# Reshaping a small helical binder for SecB, one trial at a time

SecB is a bacterial chaperone that keeps newly made proteins unfolded until they are exported. The target here is a SecB chain from an unclassified Treponema, and the sequence may cover only one domain of it.

Target sequence: MNNEYTEFVKAIELSAVNLVESHEKVFFTPSDAQLDKVKIDTEHAYNKDDPINQDSTLLNHHKYKFTFSVDDKTYFVAEYIVFIAFTIKDKETVERLLKIEEIKQMFINKQIDRLVWSYLRGIVMDAFNKHSLRPIPLPLLC

The site combines two surfaces. Its strands offer nonpolar residues such as V20, L59, I81, F83 and A85, with polar N18 and H61 among them. Beside them, a loop carries the acidic residues D49, D50 and D55, along with N47 and K48.

The binder is a 63-residue miniprotein with a short leading loop and four helices.

Starting design: SEFDLDDALFSPRILSRYLTPEQAAEFLRLRAELRAAGDEEGLRQLRNRYIRIIYRAMRAQAA

The two are predicted to dock like this:
């Protein structure tokens, strides 16, 4: 299984990560003391059934909603929709291996989710700065 | 935590930004018909078709 996953990864190449939509809202500006205890709540959705295939492209989309709160009060919300595109270098290999549920799940969990999280970490940092809020980085994924 | 990705991606704002009025009307009509019929495979195919259209429009606007 690990050899097949490696074969799959070699058959594709990341070609684009695009922000389709963003929506950010500030409710209030917390004090510096409040910012020592920020809570981050994450909502995440993606198409689990099939990565979208268009000619020589694997196309996926993910939605994240981040809710930042202090003292149980929401002060900042950021919502993003992201498209992730991979060029298919070996169509027969990709078509064969994506039929294997374990390979599909590893692709989503280990490549796409990690990629999108890292991408959004930068976007969220910029969003805080744009709104004159102290930046709160997204935590590492487990 | 899951929330309805299809409602988010195919919101009025997204549809109007990336689709023509004719494309948006066609999508909404077909989705309503397929939902009424309980045709889950048809809904999946419709979703995948229009995601591709939105992606192409998005890339063309970014160029």
């Amino acid at each position: 299984m690990n050899n097949e996953y490696t074969e799959f990864v070699k058959a594709i190449e990341l070609s684009a990560v695009n922000l389709v939509e963003s929506h950010e809202k500030v409710f209030f500006t917390p004090s510096d003391a409040q910012l020592d205890k920020v809570k981050i709540d994450t909502e995440h959705a993606y198409n689990k059934d099939d990565p979208i295939n268009q000619d020589s492209t694997l196309l996926n989309h993910h939605k994240y909603k981040f809710t930042f709160s202090v003292d149980d009060k929401t002060y900042f919300v950021a919502e993003y929709i992201v498209f992730i595109a991979f060029t298919i270098k070996d169509k027969e290999t990709v078509e064969r291996l994506l039929k294997i549920e374990e390979i599909k799940q590893m692709f989503i969990n280990k490549q796409i989710d990690r990629l999108v999280w890292s991408y959004l970490r930068g976007i969220v940092m910029d969003a805080f700065n744009k709104h004159s809020l102290r930046p709160i980085p997204l935590p590492l994924l487990c | 935590s899951e929330f309805d990705l299809d409602d988010a991606l195919f919101s009025p704002r997204i549809l109007s930004r990336y689709l023509t009025p004719e494309q948006a009307a066609e999508f909404l009509r077909l989705r309503a018909e397929l939902r009424a019929a309980g045709d889950e495979e048809g809904l999946r195919q419709l979703r995948n078709r229009y995601i591709r259209i939105i992606y192409r429009a998005m890339r063309a606007q970014a160029a």

Every structure and every binding effect described here is computed by a model; none has been measured in a laboratory. Both chains are numbered from 1, so each residue is identified as the target's or the binder's. Each trial changes the best design so far, and its mutations come before its result, leaving room for a guess.

## 1. Y to R at position 55

Position 55 lies on the binder's helix 4. The model finds no reliable placement for the starting design on the target, so the contacts of Y55 are unknown. The mutation swaps an aromatic ring for a long, positively charged chain.

The variant ranks worse, and the starting design remains the best design so far. R55 has no dependable placement either, so contacts cannot explain the drop.

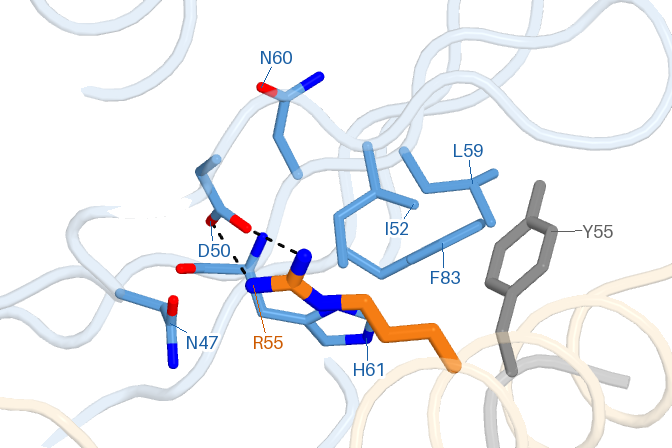
Close-up of Y55R, with the old side chain in gray, the new one in orange and target residues N47, D50, I52, L59, N60, H61 and F83 in blue. Only one of the repeated predictions is pictured each time, with dashes for its possible hydrogen bonds; only those that persist from model to model count as bonds in the text.

## 2. L to Y at position 9, I to V at position 51, Y to V at position 55

Position 9 is on helix 1, while 51 and 55 are on helix 4. One mutation adds a ring, one trims a nonpolar side chain, and one replaces a ring with a small nonpolar group. The old contacts are still unknown.

Predicted affinity falls, and none of the three is kept. The variant has no trustworthy placement, and the trial cannot say which mutation matters.

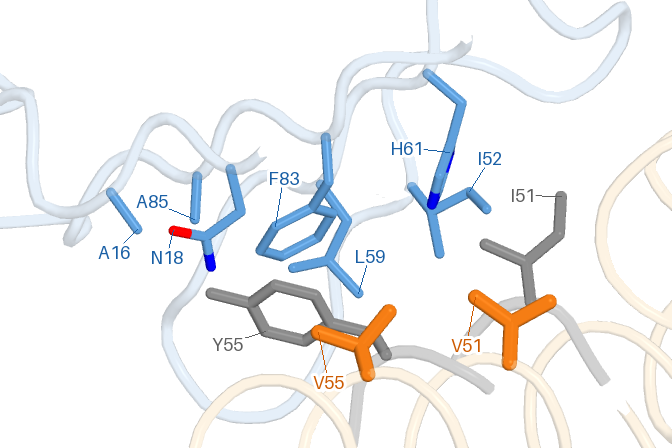
Close-up of Y55V and I51V, with target residues A16, N18, I52, L59, H61, F83 and A85.

## 3. R to F at position 13, R to Q at position 47, R to K at position 52

R13 is on helix 2; R47 and R52 are on helix 4. Two positive charges disappear, and the third is kept on a different side chain. What these arginines touch cannot yet be said.

The trio is predicted to impair binding, so the starting design stays in place. Again no reliable placement emerges, and the contacts give no reason.

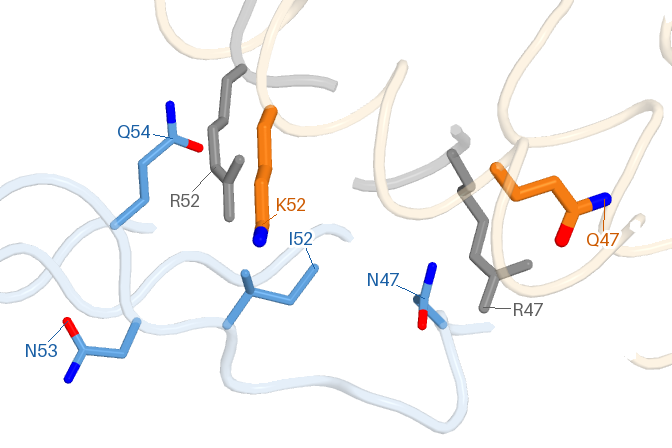
Close-up of R52K and R47Q, with target residues N47, I52, N53 and Q54.

## 4. M to S at position 58

Position 58 is near the end of helix 4. The mutation replaces a long, nonpolar side chain with a small, polar one. The contacts of M58 are unknown.

This variant ranks far better and becomes the best design so far, carrying S58 forward. The model now places the binder with confidence, and S58 hydrogen-bonds to the target's N18. A likely reason is that a small hydroxyl group suits this polar neighbor better than methionine does.

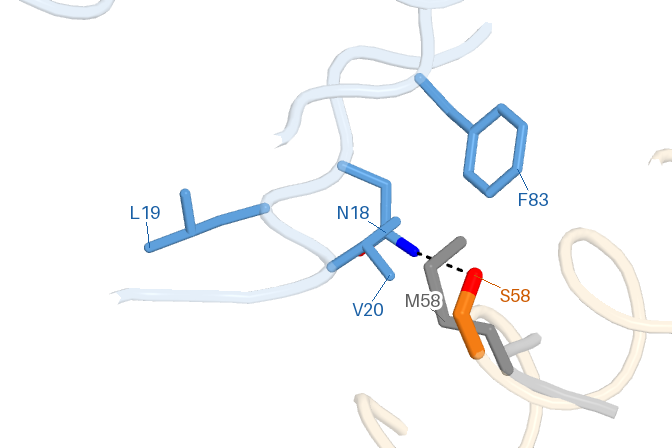
Close-up of M58S, with target residues N18, L19, V20 and F83.

## 5. E to Y at position 2, R to M at position 52, R to H at position 59

In the leading loop, E2 only grazes the target's H44 and K48. On helix 4, R52 lies against I52 and Q54 and forms a salt bridge with D55, while R59 rests against A16.

Predicted binding is about the same, and the mutations are not carried forward. Y2 now sits against N47, and M52 reaches Q54, T57 and L59 but gives up the salt bridge. H59 makes only light contact with A16 and N18. Elsewhere, the binder's F3 and L5 lose some contacts, so gains and losses may roughly cancel.

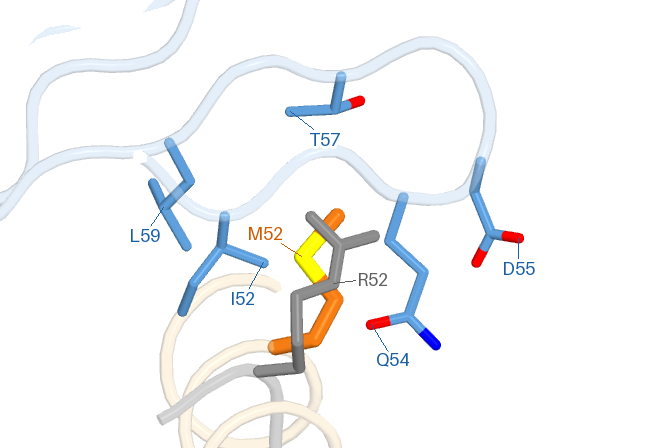
Close-up of R52M, with target residues I52, Q54, D55, T57 and L59.

## 6. I to V at position 54

On helix 4, I54 nestles against the target's F83. Valine is also nonpolar, but slightly smaller.

The variant is predicted to bind far worse, so I54 stays. The model no longer finds a dependable placement. Valine may fill too little of the space beside F83.

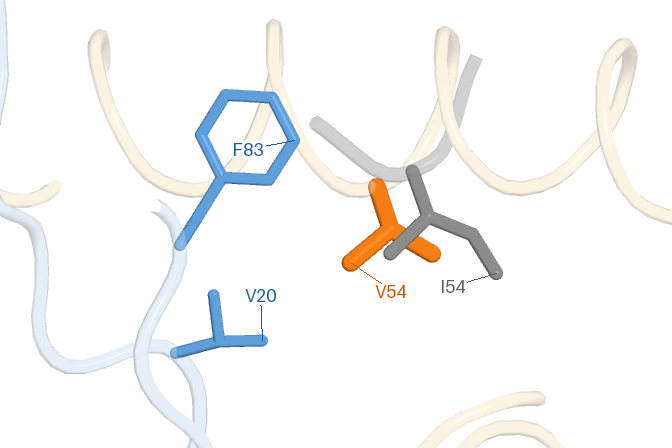
Close-up of I54V, with target residues V20 and F83.

## 7. R to Y at position 47, I to R at position 54

Both positions are on helix 4. R47 lightly touches the target's D49, and I54 rests against F83.

Predicted affinity falls sharply, and neither mutation is kept. The reliable placement is lost once more. A charged arginine is probably a poor substitute for a nonpolar side chain beside F83, though the change at 47 may also contribute.

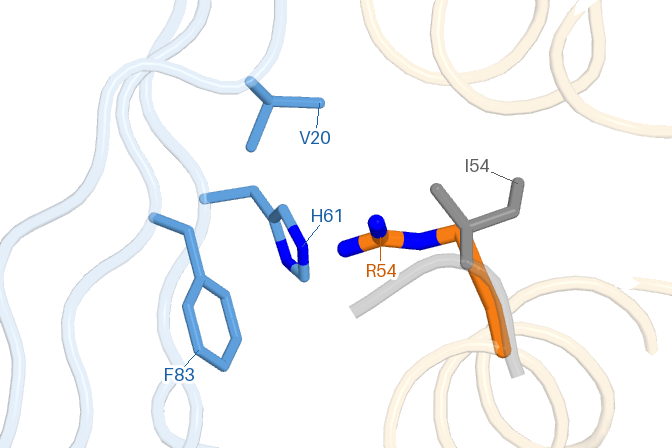
Close-up of I54R, with target residues V20, H61 and F83.

## 8. L to P at position 5, N to R at position 48

L5, on helix 1, lies against the target's A45, Y46, N47 and H61. N48, on helix 4, sits against I52.

The pair is predicted to improve binding, and P5 and R48 both join the best design so far. P5 now contacts N47 and K48. R48 keeps I52 and adds a hydrogen bond to the backbone of N53. The binder's D4 gains a salt bridge with K48, while its R17 loses one with E21. Arginine's longer, charged side chain may help at this polar edge, but the two mutations are not separated.

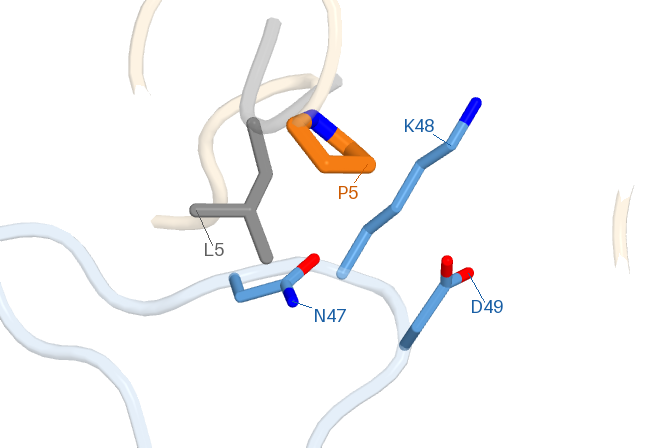
Close-up of L5P, with the old binder laid onto the new pose and target residues N47, K48 and D49.

## 9. A to S at position 8

A8, on helix 1, brushes the target's I81. Serine is nearly as small but brings a polar hydroxyl group.

The variant ranks far worse, and A8 is retained. S8 lightly touches K63 as well as I81, and the binder's Y55 gains contact with A16, but the salt bridge between the binder's D4 and the target's K48 disappears. That loss may contribute, yet these modest changes do not fully explain so large a fall.

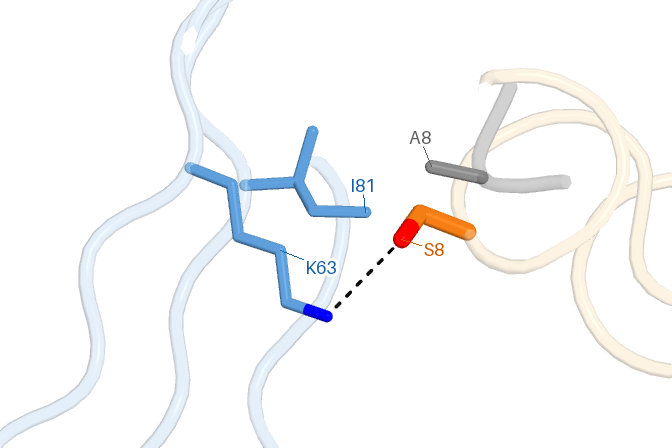
Close-up of A8S, with target residues K63 and I81.

## 10. F to L at position 3, S to Q at position 58

In the leading loop, F3 lies against the target's A45, Y46, N47, H61, H62 and K63, and its backbone hydrogen-bonds with the backbones of Y46 and K48. On helix 4, S58 hydrogen-bonds to N18.

The double mutant is predicted to bind far worse, leaving the best design so far unchanged. It has no reliable placement. Losing the aromatic ring at 3 may matter, but so may the larger side chain at 58.

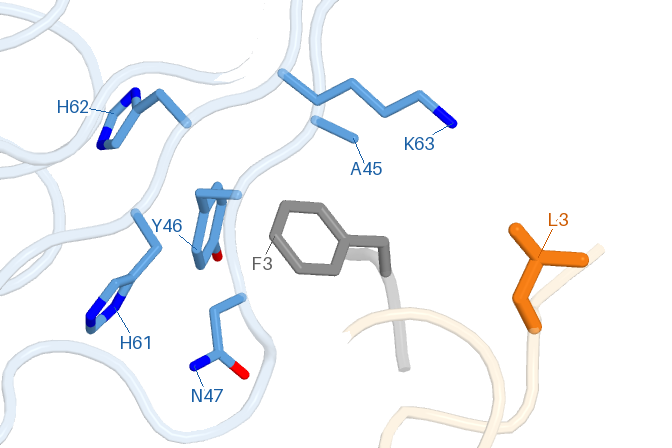
Close-up of F3L, with the variant laid onto the earlier design's pose and target residues A45, Y46, N47, H61, H62 and K63.

## 11. A to S at position 62

A62, close to the end of helix 4, only skims the target's N18. The mutation adds a hydroxyl group.

The variant ranks about the same, and A62 stays. S62 makes the same slight contact with N18, consistent with a position at the margin of the interface.

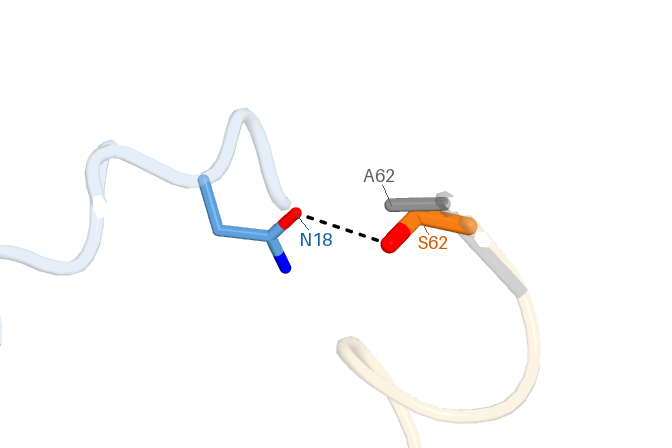
Close-up of A62S, with target residue N18.

## 12. F to T at position 3, I to Y at position 54, Y to A at position 55

F3 has the broad contacts described in trial 10. On helix 4, I54 rests against the target's F83, and Y55 against L59, F83 and A85.

Predicted affinity drops by a large margin, and all three mutations are set aside. No trustworthy placement remains. Two aromatic side chains are lost and a third position is altered, so the damage cannot be assigned to any one of them.

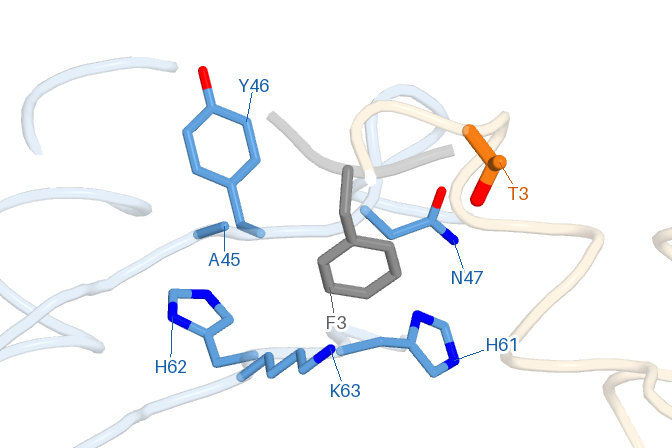
Close-up of F3T, with the variant laid onto the earlier design's pose and target residues A45, Y46, N47, H61, H62 and K63.

## 13. P to L at position 5, R to N at position 48, R to Q at position 52

P5 touches the target's N47 and K48. On helix 4, R48 sits against I52 and hydrogen-bonds to the backbone of N53, while R52 contacts Q54 and forms a salt bridge with D55.

This combination ranks far worse, so P5, R48 and R52 remain. L5 gains Y46 and H61, but N48 keeps only I52, and Q52 has no salt bridge. The binder's D4 also loses its salt bridge with K48. Reduced positive charge near the acidic loop may be part of the cause.

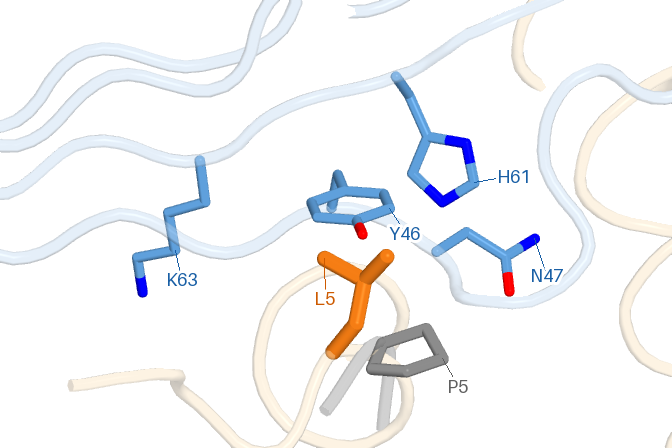
Close-up of P5L, with the old binder laid onto the new pose and target residues Y46, N47, H61 and K63.

## 14. L to N at position 9, R to N at position 17

L9, on helix 1, lies against the target's N47, H61 and F83. R17, on helix 2, hydrogen-bonds to the backbone of V20.

The pair is predicted to impair binding severely and is not adopted. N9 hydrogen-bonds to H61 but loses N47 and F83, and N17 has no lasting contact. Several salt bridges also rearrange. Polar asparagine is probably a weaker partner for F83, though the loss at 17 could matter as well.

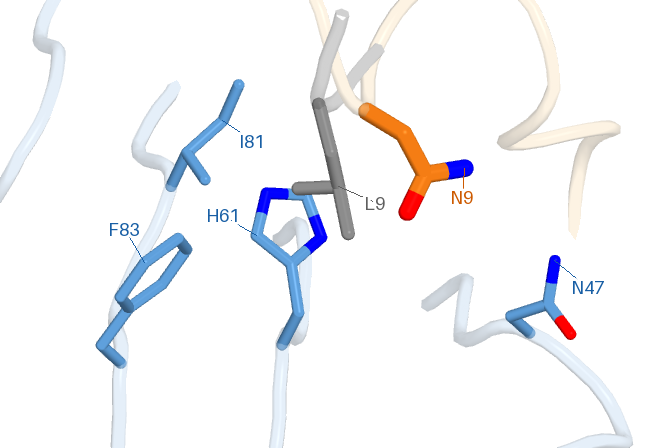
Close-up of L9N, with target residues N47, H61, I81 and F83.

## 15. Y to F at position 18

On helix 2, Y18 rests against the target's V20 and hydrogen-bonds to its backbone. Phenylalanine keeps the ring but lacks the hydroxyl group.

The variant ranks worse, and Y18 is kept. F18 still touches V20, but the hydrogen bond is gone, which is the likely reason.

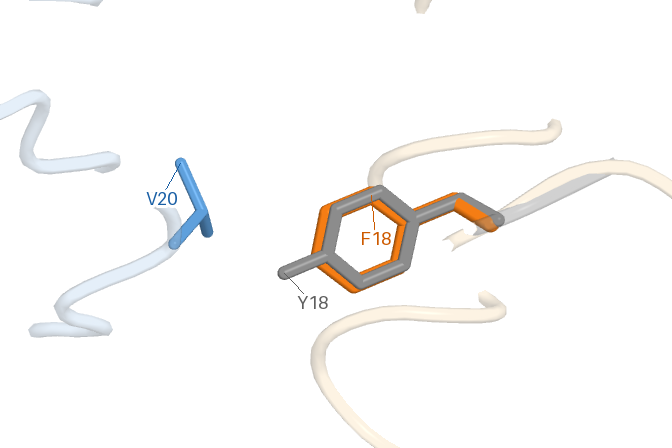
Close-up of Y18F, with target residue V20.

## 16. L to F at position 9, R to M at position 52

L9 contacts the target's N47, H61 and F83. R52 lies against Q54 and holds a salt bridge with D55.

Predicted binding is far worse, so L9 and R52 stay. F9 keeps its old contacts and adds I81, while M52 touches Q54 and L59. The salt bridges from R52 to D55 and from the binder's D4 to K48 are lost, which may outweigh the added nonpolar contact.

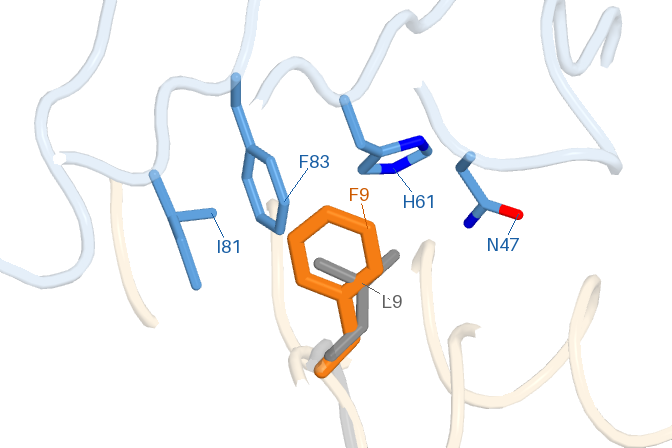
Close-up of L9F, with target residues N47, H61, I81 and F83.

## 17. A to K at position 8, R to Q at position 17, I to R at position 54

A8 brushes the target's I81, R17 hydrogen-bonds to the backbone of V20, and I54 sits against F83.

The triple mutant ranks far worse and is left behind. It has no dependable placement. Charged side chains beside nonpolar I81 and F83 are a plausible problem, but the three effects are not separated.

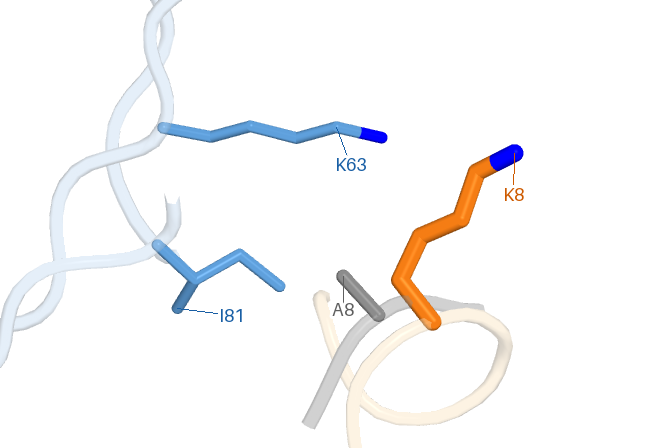
Close-up of A8K, with the variant laid onto the earlier design's pose and target residues K63 and I81.

## 18. R to E at position 35, R to Q at position 47, R to F at position 52

R35, on helix 3, has no lasting contact with the target. On helix 4, R47 forms a salt bridge with D49, and R52 lies against Q54 while pairing with D55.

The trio is predicted to bind better, and E35, Q47 and F52 all enter the best design so far. F52 covers Q54, D55 and T57. Q47 loses its contact, but the binder's R44 now forms a salt bridge with D49, which may compensate. E35 still touches nothing steadily, and no single mutation can be credited.

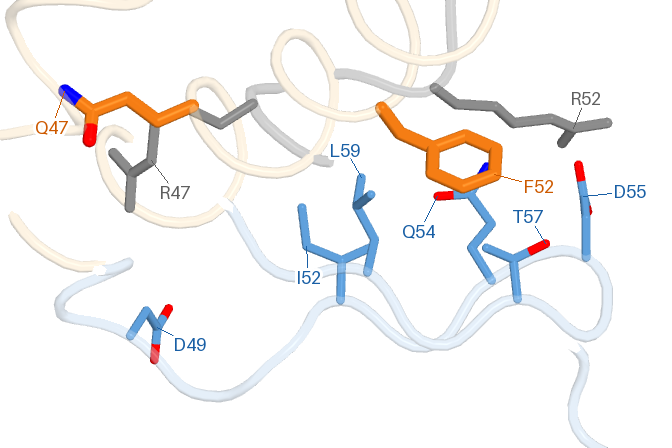
Close-up of R52F and R47Q, with target residues D49, I52, Q54, D55, T57 and L59.

## The final design

The overall best is the design from trial 18, which ranks far better than the start and has a confident predicted interface.

Final design: SEFDPDDALFSPRILSRYLTPEQAAEFLRLRAELEAAGDEEGLRQLQRRYIFIIYRASRAQAA

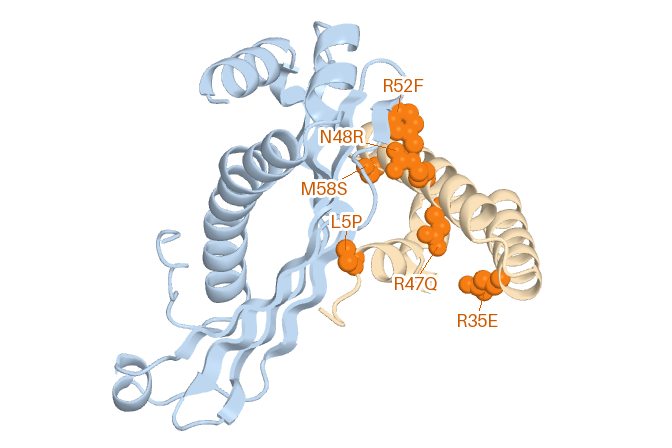
The whole final complex, with the target in pale blue, the binder in pale orange and the side chains that differ from the start as orange spheres.

## What this target wants from a binder

The predictions favor a nonpolar center. Isoleucine at binder position 54 has the clearest support: even valine alone is costly beside the target's F83. Leucine at 9 and tyrosine at 55 also face this patch, and every replacement tried there ranks worse, though only Y55R was tested alone. Alanine at 8 is favored over serine, for reasons the contacts leave open.

Around that center, precise polar contacts seem to help. Serine at 58 suits N18, and tyrosine at 18 needs its hydroxyl group to reach the backbone of V20. Arginine at 17 also reaches that backbone, but its replacements were tested only in company. So were those of phenylalanine at 3, which covers the edge near H44 and K63.

Beside the acidic loop, the predictions favor positive charge, with R44 and R48 both pairing with D49 in the final model. Not every arginine there is essential: F52 and Q47 appear in the final design, though their separate effects are unknown.

What to avoid, on these predictions, is charge beside F83, the loss of snug nonpolar contacts, and the removal of a hydroxyl group that holds a hydrogen bond. A larger contact surface alone is no guarantee, as L9F with R52M shows.